Client: Which surface of the target, a SecC motif-containing protein from Opitutae, does the binder cover?

Target: MIDDSRKSNSIRMSEYAGPESVKTEEPLCPCGSDKSHSDCCGPFIQRIVKPSTAEALMRSRYRAYVMNTIDYLEETTHPKSRNRDTRRELENTLSEIGWIGLRVTGVVGGGPSDKSGKVSLVADYIVGGSPKSHRERSRFKRYRGEWKYLDDQGSQEEMDGSD

Starting minibinder: MTEREREVEARVAALFAPHFAELDREIEAYAEEGGRAGSRAYQRRAVRSFREALAGVTDPDVRFRALEVFLAKAEELFKRLFRRMRRLRRERQ

In silico complex, binder last:
């Protein structure tokens, strides 16, 4: 029988930490995960590792919107969806929007072994002093092995006017 | 109203009370800054207050209700900010 009754946990973090360790806990990542930034989107933004799922990419792109990291947004947009205006459009968007929160409402595909995926989301923001919500069903595809953002499928389906 | 709903409302009110008080007081200074620069700075300030108020809050009911409360308050604050900016412009003529 494995014995878990030891009194080996008599040393507490407060006993080793000086007065400066009374800081509040690190804030959660604004992408809506239950993780700190450094344990969630930080490594992706710093290009230390690449997202293994479409959802992870989507959350890191949201964090990039919040932090105005335009180069990351360009790099993670699928080449088919880029155009001459992509950077300027991102710069205009980021200069006007105060992002408040993100909720992922659905995930279809986009796993580590998949070639495509969709992530449904609601992003709340303030623009021009008005609160707004953006709903999107984001499509993702791999390009040279890496997840890339393709487009908003919901907008395409509505524009197509299909039966 | 259930006891759970009352608890969530009370928690949200407590989280925002000091932040909303600060945002209310700060309207005059940002209105005096004026223009697009003043309104953008106030927006960043309000968003920072939201993030600070929710730091460490993991209860999804509290986080969702807090979002609703904050968005409604922000709309009120910005209406007051823009009204004050318009008045200050008229007073300078």
């Amino acid at each position: 029988m494995i014995d878990d009754s030891r009194k080996s946990n008599s040393i507490r973090m407060s006993e080793y930490a000086g007065p400066e360790s009374v800081k509040t806990e690190e804030p959660l990542c604004p992408c809506g995960s239950d993780k700190s930034h450094s344990d969630c989107c930080g490594p992706f933004i710093q290009r230390i590792v690449k997202p293994s799922t479409a959802e992870a990419l989507m959350r890191s792109r949201y964090r990039a919107y919040v932090m105005n990291t335009i180069d990351y947004l360009e790099e993670t947009t699928h080449p088919k969806s880029r155009n001459r205006d992509t950077r300027r459009e991102l710069e205009n968007t980021l200069s006007e929007i105060g992002w408040i929160g993100l909720r992922v409402t659905g995930v279809v595909g986009g796993g580590p072994s998949d070639k495509s995926g969709k992530v449904s989301l609601v992003a709340d923001y303030i623009v021009g002093g008005s609160p707004k919500s953006h709903r999107e069903r984001s499509r993702f595809k791999r390009y040279r092995g890496e997840w890339k953002y393709l487009d908003d499928q919901g907008s395409q389906e509505e524009m197509d006017g299909s039966d | 109203m259930t006891e759970r709903e009352r608890e969530v409302e009370a928690r949200v009110a407590a989280l925002f009370a000091p932040h909303f008080a600060e945002l209310d007081r700060e309207i005059e200074a940002y209105a005096e800054e004026g223009g697009r620069a003043g309104s953008r700075a106030y927006q960043r300030r309000a968003v920072r207050s939201f993030r600070e108020a929710l730091a460490g809050v993991t209860d999804p009911d509290v986080r969702f209700r807090a979002l609703e409360v904050f968005l409604a308050k922000a709309e009120e604050l910005f209406k007051r900010l823009f009204r004050r900016m318009r008045r200050l412009r008229r007073e300078r003529q």

Consultant: Its second and third helices lie across the target's strands around Ile100 and Ile126, reaching Glu96 and the Gly128–Gly129 loop. All structures and outcomes here are computed, not measured.

Client: What do the binder swaps p.Arg36Tyr and p.Leu67Tyr do?

Consultant: This candidate is predicted to bind far more weakly than the start, with no reliable pose. Tyrosine cannot reproduce Arg36's salt bridge to target Glu96, and may crowd Leu67's place against target Ile100 and Asp124.

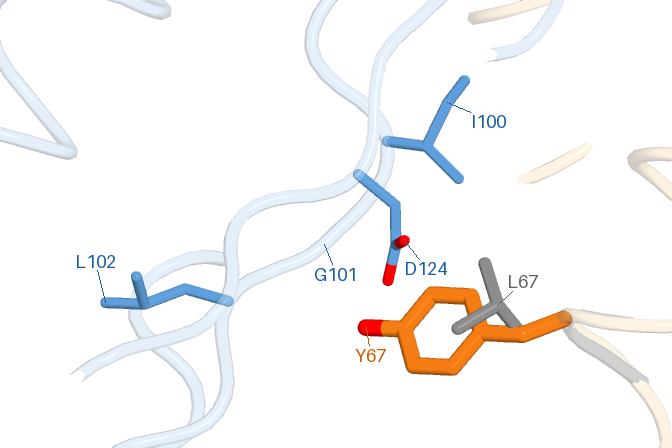
The swap p.Leu67Tyr overlaid on the earlier pose near Ile100 and Asp124, with the old side chain gray, the new orange and target residues blue. These views use one predicted model apiece and draw its polar contacts as dashes; a bond that most other predictions lack is treated as absent in the text.

Client: And p.Arg36His, p.Phe64Leu and p.Phe78Leu?

Consultant: They are expected to reduce affinity sharply. Short, mostly neutral histidine probably loses the bridge to target Glu96, while the leucines remove rings from target Arg103 and Gly129.

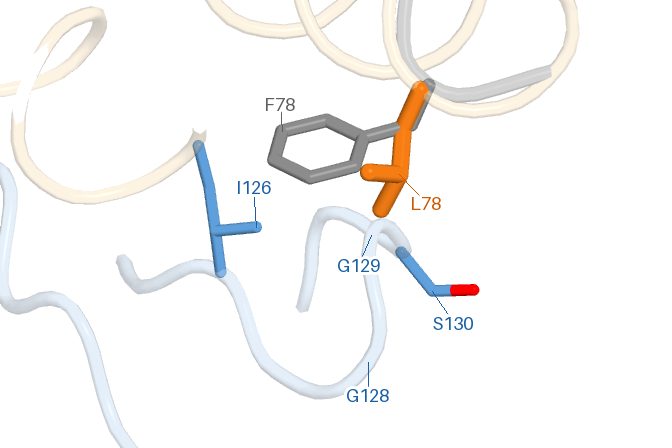
The swap p.Phe78Leu overlaid on the earlier pose near target Ile126 and Gly129.

Client: What about p.Glu75Ala, p.Phe78Leu and p.Phe82Arg?

Consultant: The model makes binding much less likely. Glu75 rests against target Pro131, and the phenylalanines cover the target's glycine loop. Glycines leave backbone exposed, which plausibly suits flat rings.

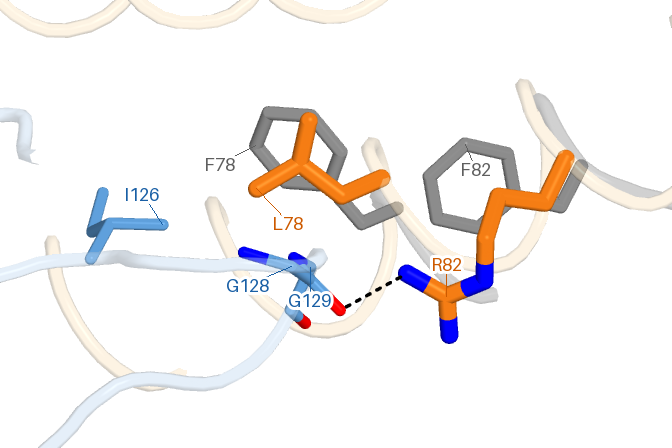
The swaps p.Phe78Leu and p.Phe82Arg beside target Gly128 and Gly129.

Client: Suppose p.Phe78Leu comes with p.Gln43Asn?

Consultant: That pair is predicted to destabilize the complex severely. Asparagine may fall short of target Ile126, which Gln43 touches. Leu78 recurs in these losses, though never alone. The start remains the running best.

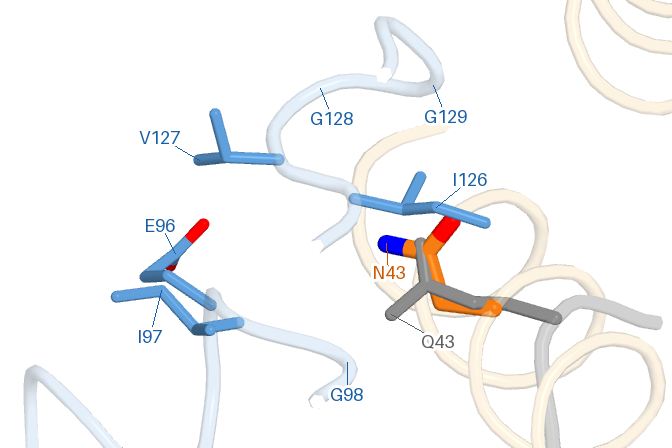
The swap p.Gln43Asn near target Glu96, Gly98 and Ile126.

Client: How do p.Ala46Leu and p.Gly56Tyr fare?

Consultant: This candidate is predicted to bind more tightly and becomes the running best. Position 46 has no lasting target contact either way. Gly56 has none, but Tyr56 lies against target Glu25, Glu26 and Pro27. Binder Ala55 gains a backbone-to-backbone hydrogen bond with target Leu28, binder Thr58 meets that leucine, and binder Arg51 meets target Val66. The ring may anchor the binder's loop, although Leu46 could contribute too.

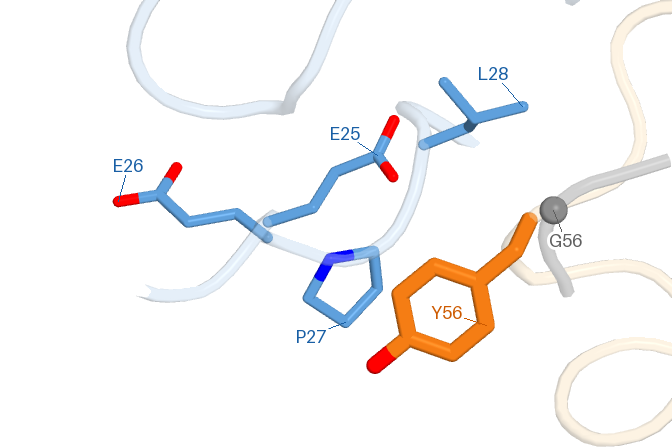
The swap p.Gly56Tyr beside target Glu25, Glu26 and Pro27.

Client: From there, what of p.Arg40Met, p.Val57Thr and p.Arg63Gly?

Consultant: Expect a far weaker binder, with no dependable pose. The original residues only graze the target: Arg40 at Ser95, Val57 at Leu28, and Arg63 at Leu28, Gly32 and Asp34. Such light contacts explain little, though glycine might loosen the third helix.

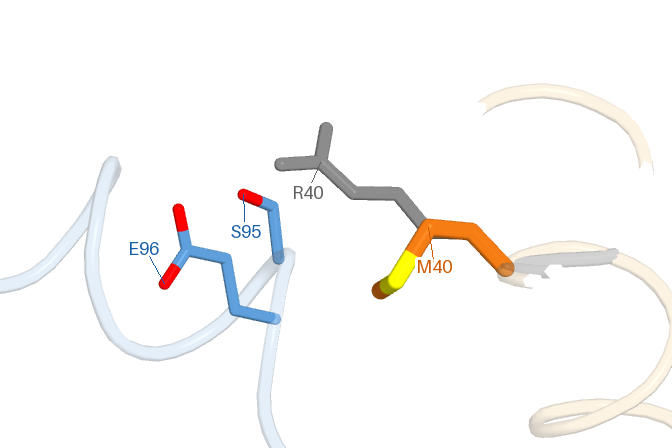
The swap p.Arg40Met overlaid on the earlier pose near target Ser95 and Glu96.

Client: And p.Val47Trp, p.Arg51Met and p.Tyr56Trp?

Consultant: Predicted binding is much weaker. Val47 fits against target Gly98 and Ile100, where tryptophan may be too bulky. The other swaps disturb residues touching target Val66 and Glu25–Pro27.

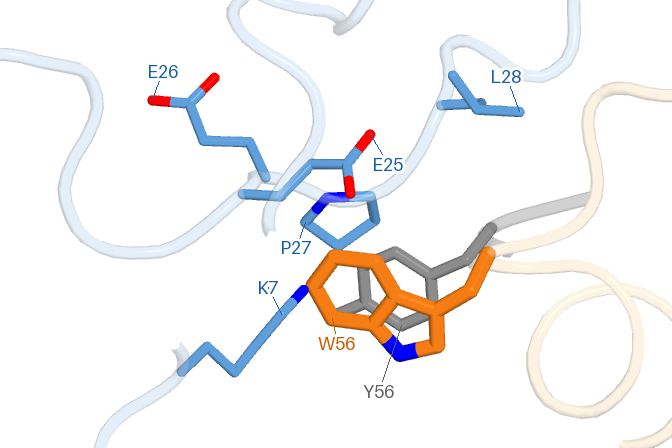
The swap p.Tyr56Trp overlaid on the earlier pose near target Glu25, Glu26 and Pro27.

Client: What happens with p.Tyr56Lys and p.Phe78Met?

Consultant: Affinity is expected to fall steeply. Lysine might seem suited to the target's Glu25 and Glu26, but it sacrifices the ring lying there. Methionine removes another ring from target Ile126 and Gly129.

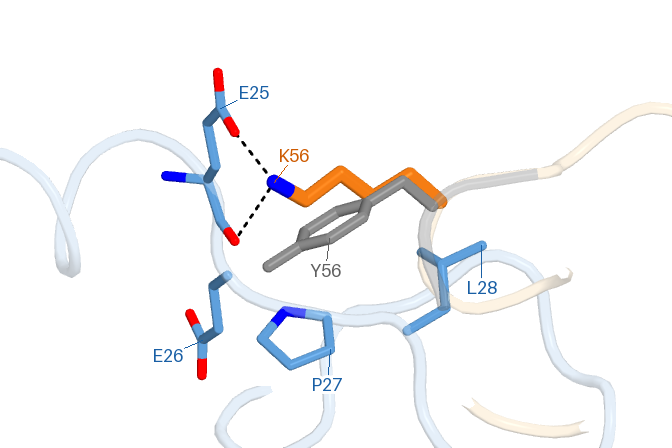
The swap p.Tyr56Lys beside target Glu25, Glu26 and Pro27.

Client: How about p.Ala55Gly with p.Tyr56Ala?

Consultant: By the model, this candidate is far less likely to bind. Alanine offers target Glu25–Pro27 little surface. Glycine could still make Ala55's backbone bond to target Leu28, but may leave the loop too mobile.

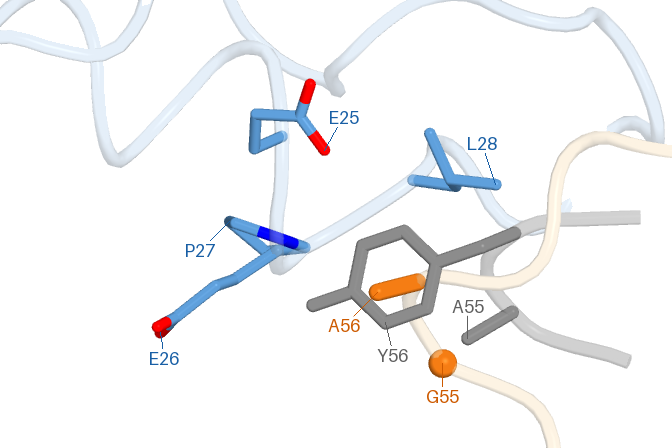
The swaps p.Tyr56Ala and p.Ala55Gly near target Pro27 and Leu28.

Client: And p.Tyr56Phe, p.Phe70Tyr and p.Phe78Met?

Consultant: Together they are predicted to destabilize the complex greatly. Position 56 keeps its ring but loses a hydroxyl, position 70 gains one beside nonpolar target Ile100, and position 78 again loses its ring. Any of these could be responsible.

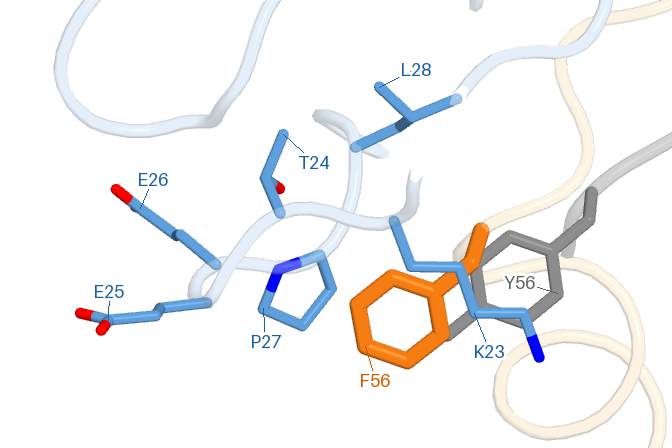
The swap p.Tyr56Phe beside target Glu25, Glu26 and Pro27.

Client: What do p.Val47Ser and p.Thr58Tyr give?

Consultant: They give a much weaker binder in the model, so the running best stands. Serine removes nonpolar surface from target Gly98 and Ile100, and tyrosine may not fit where Thr58 meets target Leu28.

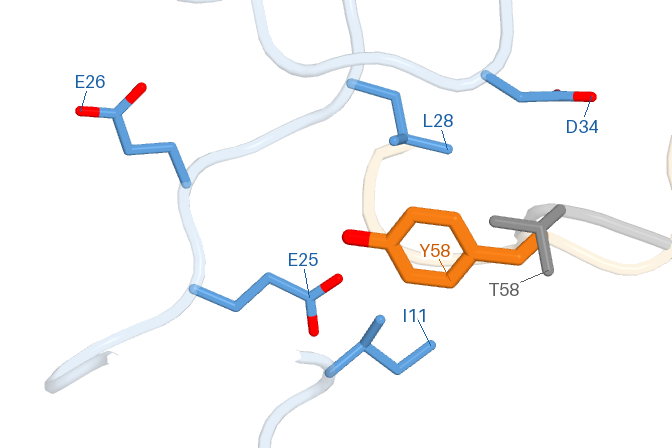
The swap p.Thr58Tyr overlaid on the earlier pose near target Leu28 and Asp34.

Client: What about p.Thr58Ser and p.Phe64Asn?

Consultant: These are expected to enhance affinity, and both carry forward. Thr58's contact with target Leu28 gives way to Ser58 brushing target Glu20, Leu28 and Asp34. Asn64 only skims target Arg103, which Phe64 leans against. Lighter contacts don't explain the gain, but the ring at 64 appears dispensable.

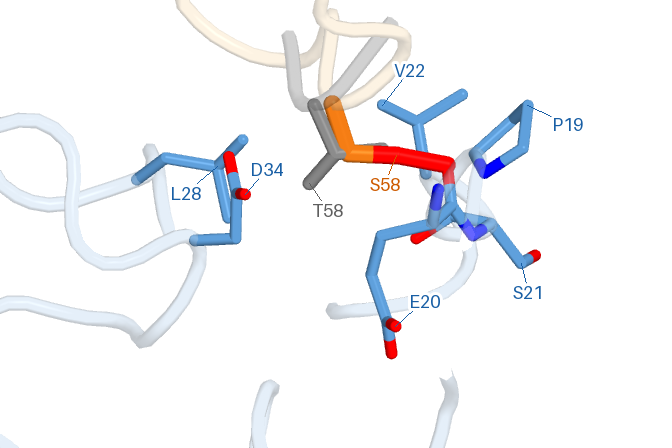
The swap p.Thr58Ser near target Glu20, Leu28 and Asp34.

Client: And p.Arg40His with p.Arg51Val?

Consultant: That candidate is predicted to bind far more weakly, with no trustworthy pose. In the running best, Arg40 forms a salt bridge with target Glu96, and Arg51 hydrogen-bonds to the backbone of target Trp99. The shorter replacements probably preserve neither.

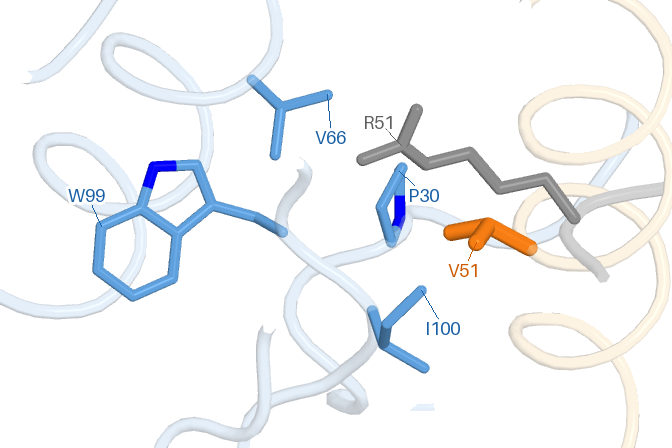
The swap p.Arg51Val overlaid on the earlier pose near target Val66 and Trp99.

Client: How do p.Arg40Leu, p.Phe50Lys and p.Pro60Ser compare?

Consultant: They are predicted to stabilize the complex, giving a new running best. Leu40 trades the salt bridge for simple contact with target Glu96. Lys50 lies along target Ile100, as Phe50 does, and adds a hydrogen bond to its backbone, which may offset that trade. Position 60 stays off the target. Binder Leu67 shifts from target Asp124 to Gly101, while binder Val47 and Arg51 lose target Ile100 and Trp99, respectively. So neither arginine's bond looks indispensable.

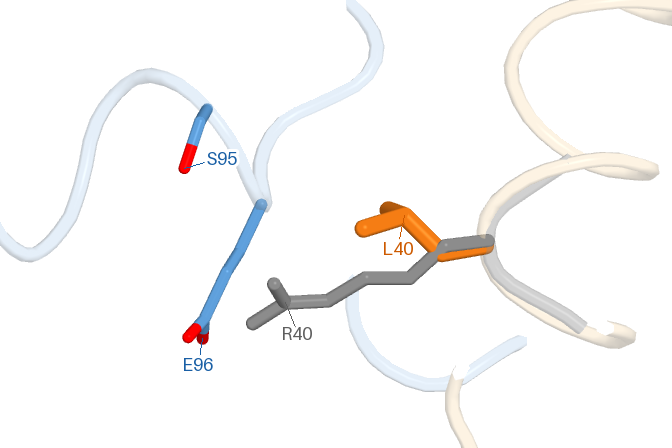
The swap p.Arg40Leu beside target Ser95 and Glu96.

Client: What of p.Phe20His, p.Ser39Ile and p.Arg87Glu?

Consultant: The expected result is a weaker binder. Unlike Ser39, Ile39 reaches target Gly128. Binder Phe70 gains target Ile126, but binder Leu67 loses target Gly101. Positions 20 and 87 make no lasting target contact before or after, so the cost might lie within the binder's fold.

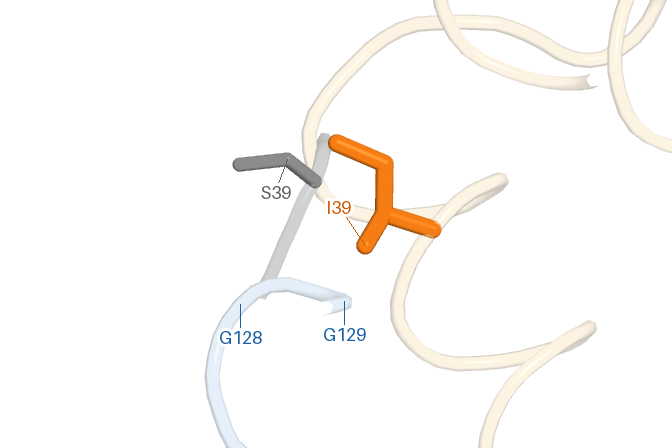
The swap p.Ser39Ile beside target Gly128 and Gly129.

Client: Which design is best overall?

Consultant: The one carrying p.Arg40Leu, p.Ala46Leu, p.Phe50Lys, p.Gly56Tyr, p.Thr58Ser, p.Pro60Ser and p.Phe64Asn. It is predicted to bind far more tightly than the start, with a confidently modelled interface.

Final sequence: MTEREREVEARVAALFAPHFAELDREIEAYAEEGGRAGSLAYQRRLVRSKREALAYVSDSDVRNRALEVFLAKAEELFKRLFRRMRRLRRERQ

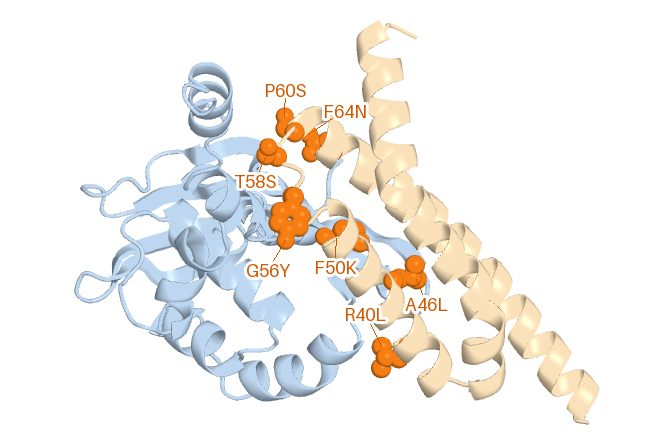
The final complex, with the target pale blue, the binder pale orange and side chains differing from the start as orange spheres.

Client: So what does this target want?

Consultant: The predictions favor nonpolar binder residues over its strands: compact Val47 at Gly98, and Leu67, Phe70 and Leu71 around Ile100. Binder rings at 78 and 82 cover the glycine loop, and binder Tyr56 lies along target Glu25–Pro27.

Around these, they favor long polar binder side chains. Arg36 and Arg63 form salt bridges with target Glu96 and Asp34. Gln43 hydrogen-bonds to the target backbone at Glu96 and Ile126, as Arg44 does at Ser95 and Lys50 at Ile100.

They argue against replacing binder Arg36, Tyr56 or Phe78, making position 47 bulky or polar, or enlarging 58 or 67. Since every candidate combines swaps, each single-position lesson remains an inference.